The target was 7,8-dihydroneopterin aldolase from Lactobacillaceae, an enzyme of folate biosynthesis. The chain modelled, which may be one domain of the protein, was this:

Target sequence: MKIKLNDMQFHSYIGFYPAEREVGQDITVNLTLTLPDRPLETYLSDDLTQTVNYGDVYDLVTAMATAKNEIKLIETLAAQMIQAIHQQFPNEIEQINVRIKKHNLPINGILDSAEIELVG

The binding site combines several surfaces. P18, A19, E20, E22 and V23 are helical and lie close to Y17; H11, Q25 and D26 lie in strands; and a loop region contributes H103 to P106, I107 and G109 to D112. It therefore offers greasy patches, acidic side chains and exposed loop backbone.

The binder was a 64-residue minibinder, whose helix 1 and helix 2 both faced this site.

Starting binder sequence: MTLIEQSEMLIRVFTNQRNQKKELLAAGDGQEAHYRKSIKRLDKHLADIYEKYIELLKEEAAAQ

Modelled complex:
């Protein structure tokens, strides 16, 4: 079973330049949680304890995405999200896929965004 | 680079990107909604950078 949190928007204080981190910027986060395969009957009980609460996952992602902790790289932010989610839901999630889009790239070029995808 | 110099660099880079997106919008290639969204995002980011930049200049002036 997969749980997907799509197009989460955050104002993040991430970036290579200190001046970027001072003002922050909008980022987009997409998250896919792959849970162990379970019989369909597992989910017929309407029991929150049989799944991962995506509200709790969203709160973790929010806290990490909006932290003022001088992180430069979206790769680092993605790794921290994966680590924090596994720590809060130990042995409940087989795989976490995180995609983070940075829309404001301080480079000379024409593109809409840079996106990283990290799996762990 | 100082924070003032970095802010000036960011303003130049994102102003240039904004101007390039305005040219694409005016060219009418069928992606106008996409370009308008991108310009809006750049305008928001530039406004935030300018606000901080003005604060840095005031702090520098007060320190003289």
């Amino acid at each position: 079973m997969k749980i997907k949190l799509n197009d989460m928007q955050f104002h993040s204080y991430i970036g290579f330049y200190p001046a970027e981190r001072e003002v922050g910027q909008d980022i987009t986060v997409n998250l896919t949680l792959t849970l162990p395969d379970r019989p369909l009957e597992t989910y017929l009980s309407d029991d929150l304890t049989q799944t991962v609460n995506y509200g709790d996952v969203y709160d973790l992602v929010t806290a990490m995405a909006t932290a003022k902790n001088e992180i430069k790289l979206i790769e680092t932010l993605a790794a921290q999200m994966i680590q924090a989610i596994h720590q809060q839901f130990p042995n409940e999630i087989e795989q976490i896929n995180v995609r983070i889009k940075k829309h404001n790239l301080p480079i000379n070029g024409i593109l809409d965004s840079a996106e990283i995808e990290l799996v762990g | 680079m100082t924070l003032i110099e970095q802010s000036e660099m960011l303003i130049r880079v994102f102003t240039n990107q904004r101007n390039q997106k305005k040219e694409l919008l005016a060219a009418g290639d069928g992606q106008e909604a996409h370009y308008r969204k991108s310009i809006k995002r750049l305008d928001k980011h530039l406004a935030d950078i300018y606000e901080k930049y003005i604060e840095l200049l005031k702090e520098e002036a007060a320190a003289q």

Every structure and every change in binding described here was computed by a model; nothing was measured. In each round, mutations were made in the parent sequence, the best design so far, and were kept only if the mutant ranked above it.

**Mutant 1: M9I and Q20L**

Helix 1 of the binder received M9I and Q20L. The mutant ranked worse than the starting design, which remained the parent sequence. Binder M9 had packed against target Y17, and I9 made no steady contact. L20 still packed on target I110, as Q20 had, and neighbouring L24 joined it there. Binder K52 lost its packing on target E22. The missing Y17 contact probably hurt, though the two mutations were not separated.

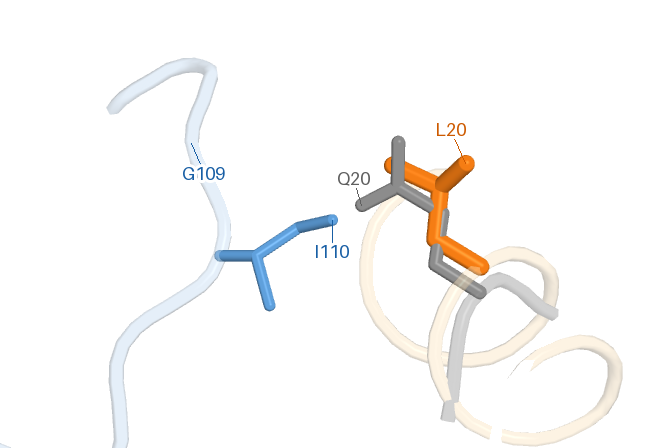
Q20L in close-up, with the old side chain in gray, the new one in orange, and target residues G109 and I110 in blue. Only one of the repeated predictions is pictured each time, with dashes for its possible hydrogen bonds; the text counts only contacts that most of the models share.

**Mutant 2: L10F and F14L**

L10F and F14L enlarged one helix 1 side chain and shrank another. Computed binding went down by a large margin, and the parent sequence was unchanged. L10 had packed on target A19 and E20; F10 reached Y17, E20 and P106 instead. F14 had covered target N104, L105 and P106, whereas L14 kept only N104. A likely reason is that leucine, smaller and not aromatic, filled the loop surface less well.

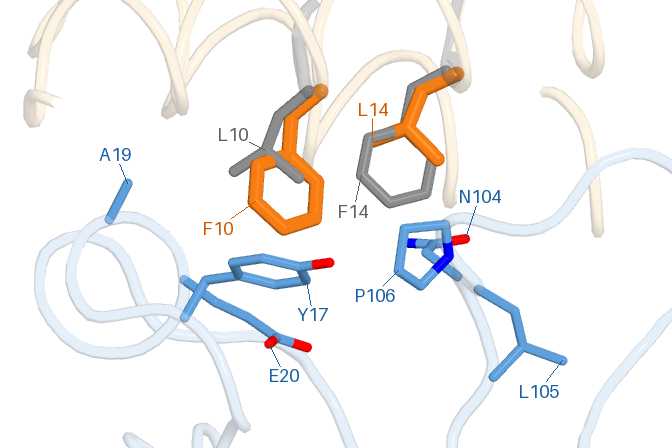
L10F and F14L beside target residues Y17, A19, E20, N104, L105 and P106.

**Mutant 3: L10H, L24Y and I49R**

This mutant combined L10H and L24Y in helix 1 with I49R in helix 2. It was predicted to be strongly deleterious, so the parent sequence stood. In the parent, L10 packed on target A19 and E20, while L24 and I49 lay at the edges of I110 and V23. The model no longer placed the mutant reliably, so its new contacts cannot be read. Putting polar H10 and charged R49 near nonpolar target side chains may have contributed.

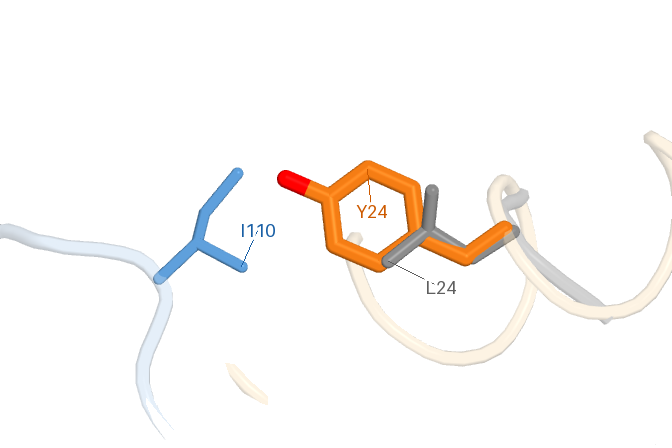
L24Y near target residue I110, with the variant laid onto the earlier design's pose.

**Mutant 4: M9K, R41Y and D48V**

M9K changed helix 1, while R41Y and D48V changed helix 2. Predicted affinity was much lower than for the parent sequence, which was retained. K9 exchanged packing on target Y17 for a hydrogen bond to it. Y41 still packed on target H103, as R41 had, and added D26; V48 packed on V23, which D48 had only approached. These contacts look adequate on paper and do not explain the size of the drop.

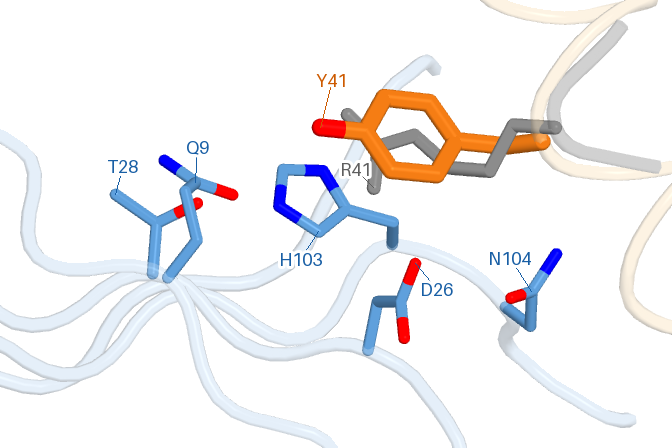
R41Y beside target residues Q9, D26, T28, H103 and N104.

**Mutant 5: S7N, F14Y and K52M**

S7N and F14Y altered helix 1, and K52M altered the far part of helix 2. The mutant ranked worse, leaving the parent sequence in place. Y14 kept the packing of F14 on target N104, L105 and P106 and added a hydrogen bond to the backbone of N104. N7, like S7, made only marginal contact. M52 still packed on target E22 and V23 but lost the salt bridge to E22. Because methionine is uncharged, that loss is a plausible cause, though not an isolated one.

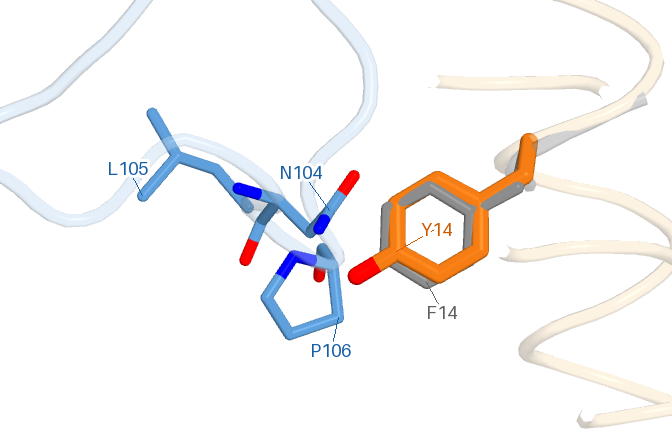
F14Y beside target residues N104, L105 and P106.

**Mutant 6: V13I and S38N**

V13I in helix 1 was paired with S38N in helix 2. Computed binding went up, and both mutations were carried into the new parent sequence. I13 packed on target P106 and I107 just as V13 had, and N38 stayed at the margin of D112. Elsewhere, binder K21 formed a salt bridge with D112, H34 a hydrogen bond to D112, and R41 a hydrogen bond to the backbone of H103, while H45 lost its packing on Q25. The extra bulk of isoleucine may have suited this greasy patch, but the pair was tested together.

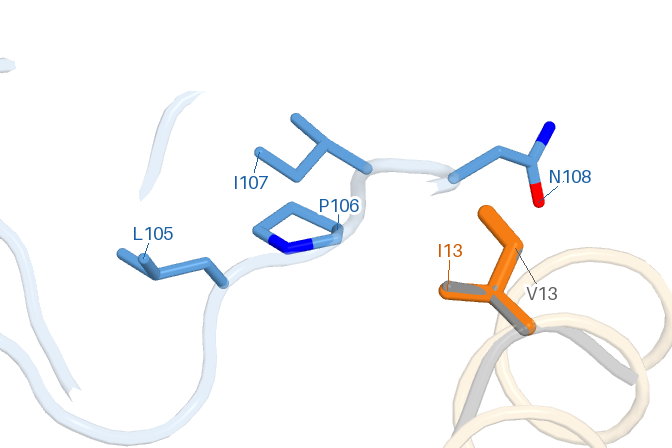
V13I beside target residues L105, P106, I107 and N108.

**Mutant 7: L10I, F14L and K44Y**

L10I and F14L returned to two helix 1 positions, joined by K44Y in helix 2. The mutant ranked far worse, so none of the three was kept. I10 left target A19 and E20 for P106, L14 only grazed L105, and Y44 found no steady partner where K44 had been near H11 and D26. R41, itself unmutated, lost its hydrogen bonds to the H103 backbone and to N104. Reduced aromatic cover from F14L may again have mattered, alongside the other changes.

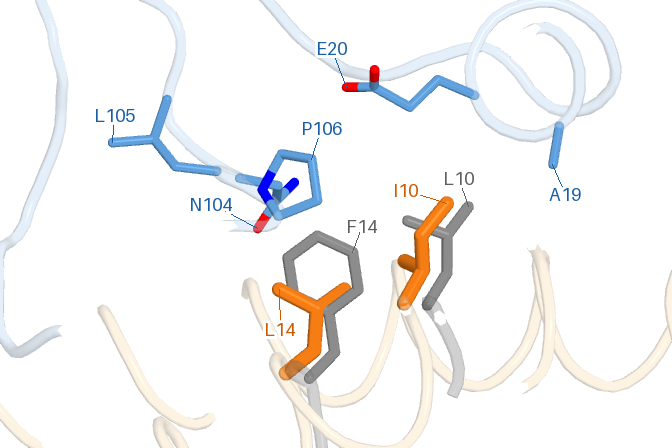
L10I and F14L beside target residues A19, E20, N104, L105 and P106.

**Mutant 8: Q20H, K21Y and K22R**

Q20H, K21Y and K22R rewrote a short stretch of helix 1. Together they were predicted to be beneficial, and all three entered the parent sequence. H20 kept the packing of Q20 on target I110. Y21 gave up the salt bridge of K21 with D112 and packed on I110 instead, while R22, like K22, touched nothing steadily. Binder Q17 gained a hydrogen bond to the G109 backbone and packing on I110. An aromatic ring probably suits nonpolar I110 better than a lysine does.

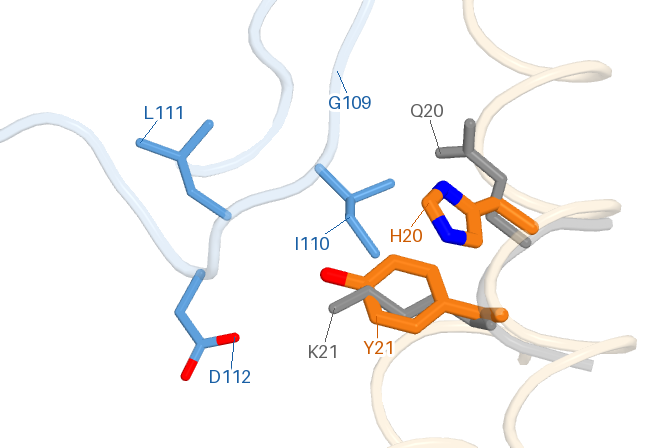
Q20H and K21Y beside target residues G109, I110, L111 and D112.

**Mutant 9: Q17L, H34N and R41N**

Three polar binder residues were replaced through Q17L, H34N and R41N. Computed binding went down sharply, and the parent sequence was kept. Q17 had made hydrogen bonds to the backbone of target L105, I107 and G109; L17 made none and sat loosely nearby. N34 lost the hydrogen bond of H34 to D112, and N41 lost those of R41 to N104 and the H103 backbone. Leucine's side chain cannot hydrogen bond, a likely part of the loss.

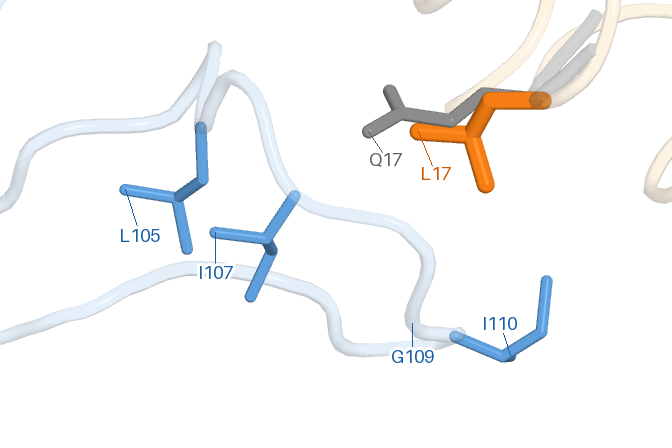
Q17L beside target residues L105, I107, G109 and I110.

**Mutant 10: S7L, R18I and D48N**

S7L and R18I fell in helix 1 and D48N in helix 2. The mutant ranked better than its parent, and all three mutations were carried forward. L7 packed on target A19, which S7 had only skirted. I18 made no steady contact, nor had R18, and N48 remained peripheral near H11 and V23. Binder H45 regained packing on Q25, while K52 lost packing on E22. The plainest inference is that a nonpolar side chain at position 7 suits A19, though R18I and D48N may also have helped.

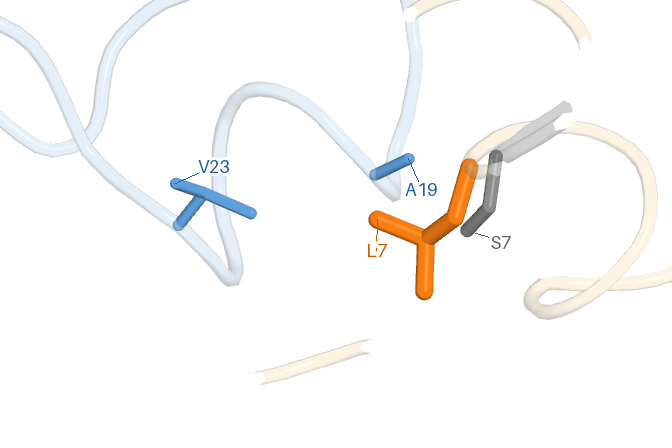
S7L beside target residues A19 and V23.

**Mutant 11: R41Y and I49M**

R41Y was tried again, now with I49M, both in helix 2. Predicted affinity was far lower, and the parent sequence did not change. Y41 still packed on target H103 but lost the hydrogen bonds R41 had made to N104 and to the H103 backbone. M49 packed on V23 much as I49 had. The lost polar contacts, together with arginine's positive charge, offer a reasonable explanation.

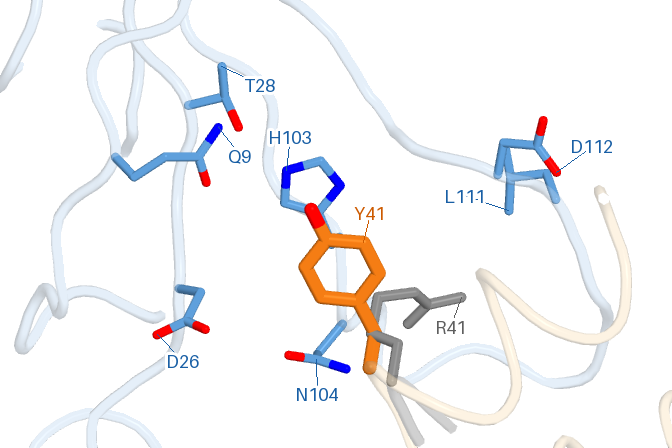
R41Y beside target residues Q9, D26, T28, H103, N104, L111 and D112.

**Mutant 12: F14R, Q17K and I49V**

F14R and Q17K altered helix 1, and I49V altered helix 2. This combination was predicted to be strongly deleterious, and the parent sequence was retained. R14 gained hydrogen bonds to the backbone of target N104 and L105 but gave up packing on L105 and P106. K17 lost the bond to the G109 backbone, V49 still packed on V23, and R41 lost its hydrogen bonds. Arginine's charge was probably a poor substitute for a nonpolar ring against P106.

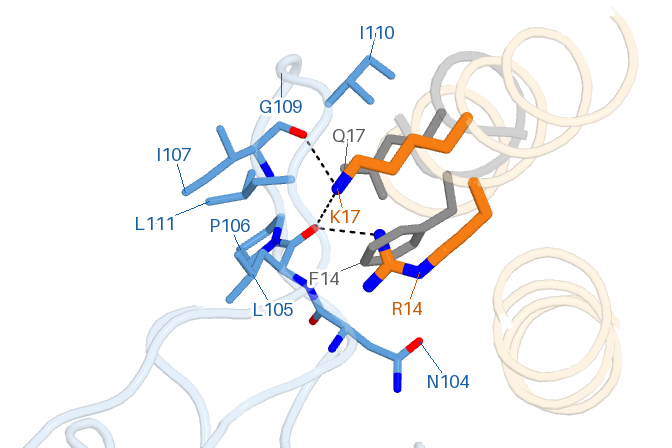
F14R and Q17K beside target residues N104, L105, P106, I107, G109, I110 and L111.

**Mutant 13: L7F, L10F and L24F**

L7F, L10F and L24F each exchanged a helix 1 leucine for phenylalanine. The mutant ranked worse than the parent sequence, which stood. F7 packed on target A19 and also V23; F10 spread from A19 to Y17, E20 and P106; F24 remained marginal at I110. Meanwhile L3 lost E22, Q6 lost P18, and N38 lost its hydrogen bond to D112. Larger side chains made broader contact here without a better prediction, perhaps because their bulk disturbed neighbours.

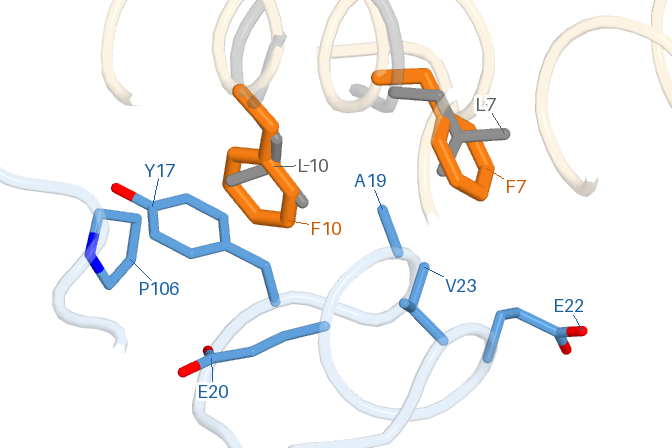
L7F and L10F beside target residues Y17, A19, E20, E22, V23 and P106.

**Mutant 14: L7T, Y21W and H34K**

L7T and Y21W in helix 1 were combined with H34K in helix 2. Computed binding went down, and the parent sequence was kept. T7 only brushed target A19, where L7 had packed. W21 held I110 and added L111, and K34 replaced the hydrogen bond of H34 to D112 with a salt bridge. Threonine is smaller and more polar than leucine, so the weaker A19 contact is the likeliest visible cause.

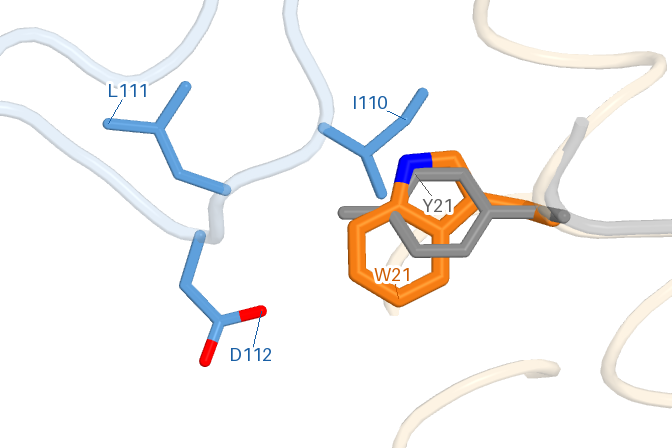
Y21W beside target residues I110, L111 and D112.

**Mutant 15: Q6P and L42F**

Q6P was introduced in helix 1 and L42F in helix 2. The mutant ranked far worse, and the parent sequence was unchanged. Q6 had packed on target P18 and A19 and made a hydrogen bond to the A19 backbone, while L42 had lain near N104. No reliable placement was predicted for the mutant, so its contacts cannot be compared. Proline tends to disrupt helices and lacks glutamine's polar side chain, so Q6P is a plausible culprit.

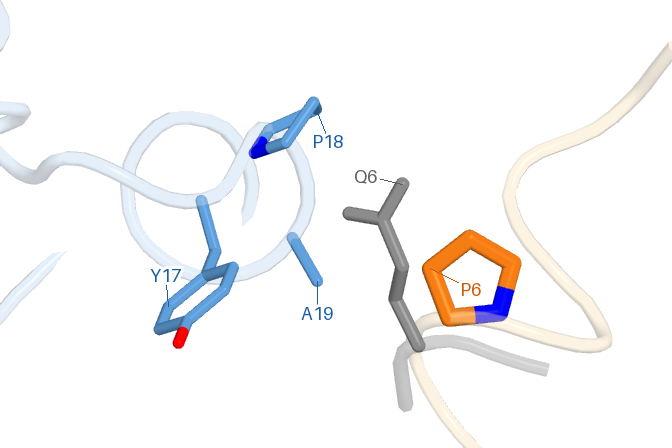
Q6P beside target residues Y17, P18 and A19.

**Mutant 16: M9L, F14M and L24M**

M9L, F14M and L24M exchanged nonpolar side chains for others in helix 1. The mutant was predicted to be deleterious, and its mutations were not adopted. L9 packed on target Y17 as M9 had. M14 kept N104 but lost the packing of F14 on L105 and P106, and M24 lost even a marginal touch on I110. N38 also lost its hydrogen bond to D112. Methionine has no aromatic ring, which may explain the poorer cover of the loop.

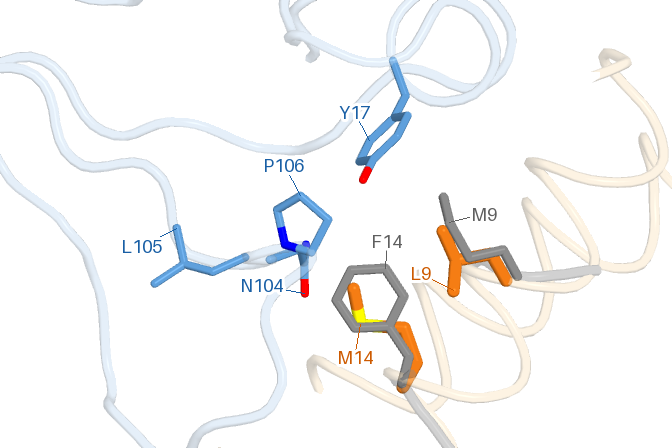
M9L and F14M beside target residues Y17, N104, L105 and P106.

**What this target wants from a binder**

The best design was the parent sequence left by mutant 10, carrying S7L, V13I, R18I, Q20H, K21Y, K22R, S38N and D48N. It ranked far above the starting design.

Final binder sequence: MTLIEQLEMLIRIFTNQINHYRELLAAGDGQEAHYRKNIKRLDKHLANIYEKYIELLKEEAAAQ

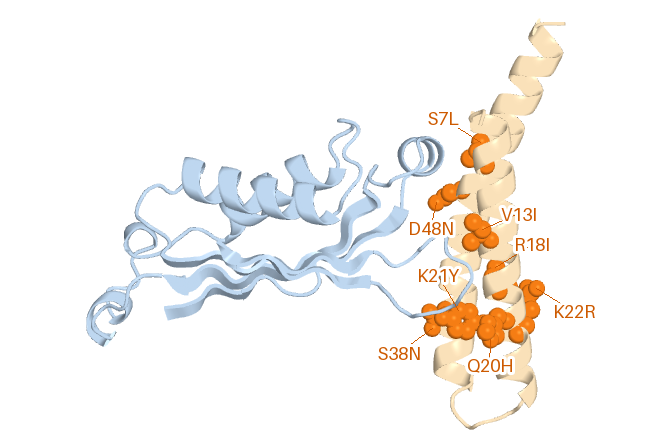
The whole final complex, with the target in pale blue, the binder in pale orange, and side chains that differ from the start as orange spheres.

In helix 1, the predictions favor nonpolar side chains facing the target's helical patch and loop: L7 and L10 on A19, M9 on Y17, and I13 on P106 and I107. F14 deserves particular care. Leucine, tyrosine, arginine and methionine all appeared there in mutants that ranked worse, always with other mutations. Greater size is no safe rule, since phenylalanine at positions 7, 10 and 24 together also ranked worse.

Polar side chains matter where the target exposes backbone or charge. Q6 reaches the A19 backbone, and Q17 reaches that of L105, I107 and G109. R41 serves H103 and N104, and its replacements by tyrosine or asparagine came only in mutants that ranked far worse. H34 and N38 reach D112, while K44 and K52 pair with D26 and E22. Around I110, H20 and Y21 belonged to a favorable set.

The predictions therefore favor keeping F14, Q17 and R41, and avoiding proline at position 6 and charge at positions 9, 14 and 49. Most of this advice rests on mutations tested in combination, so it ranks suspects more firmly than it assigns blame, and whether any of these designs binds remains unknown.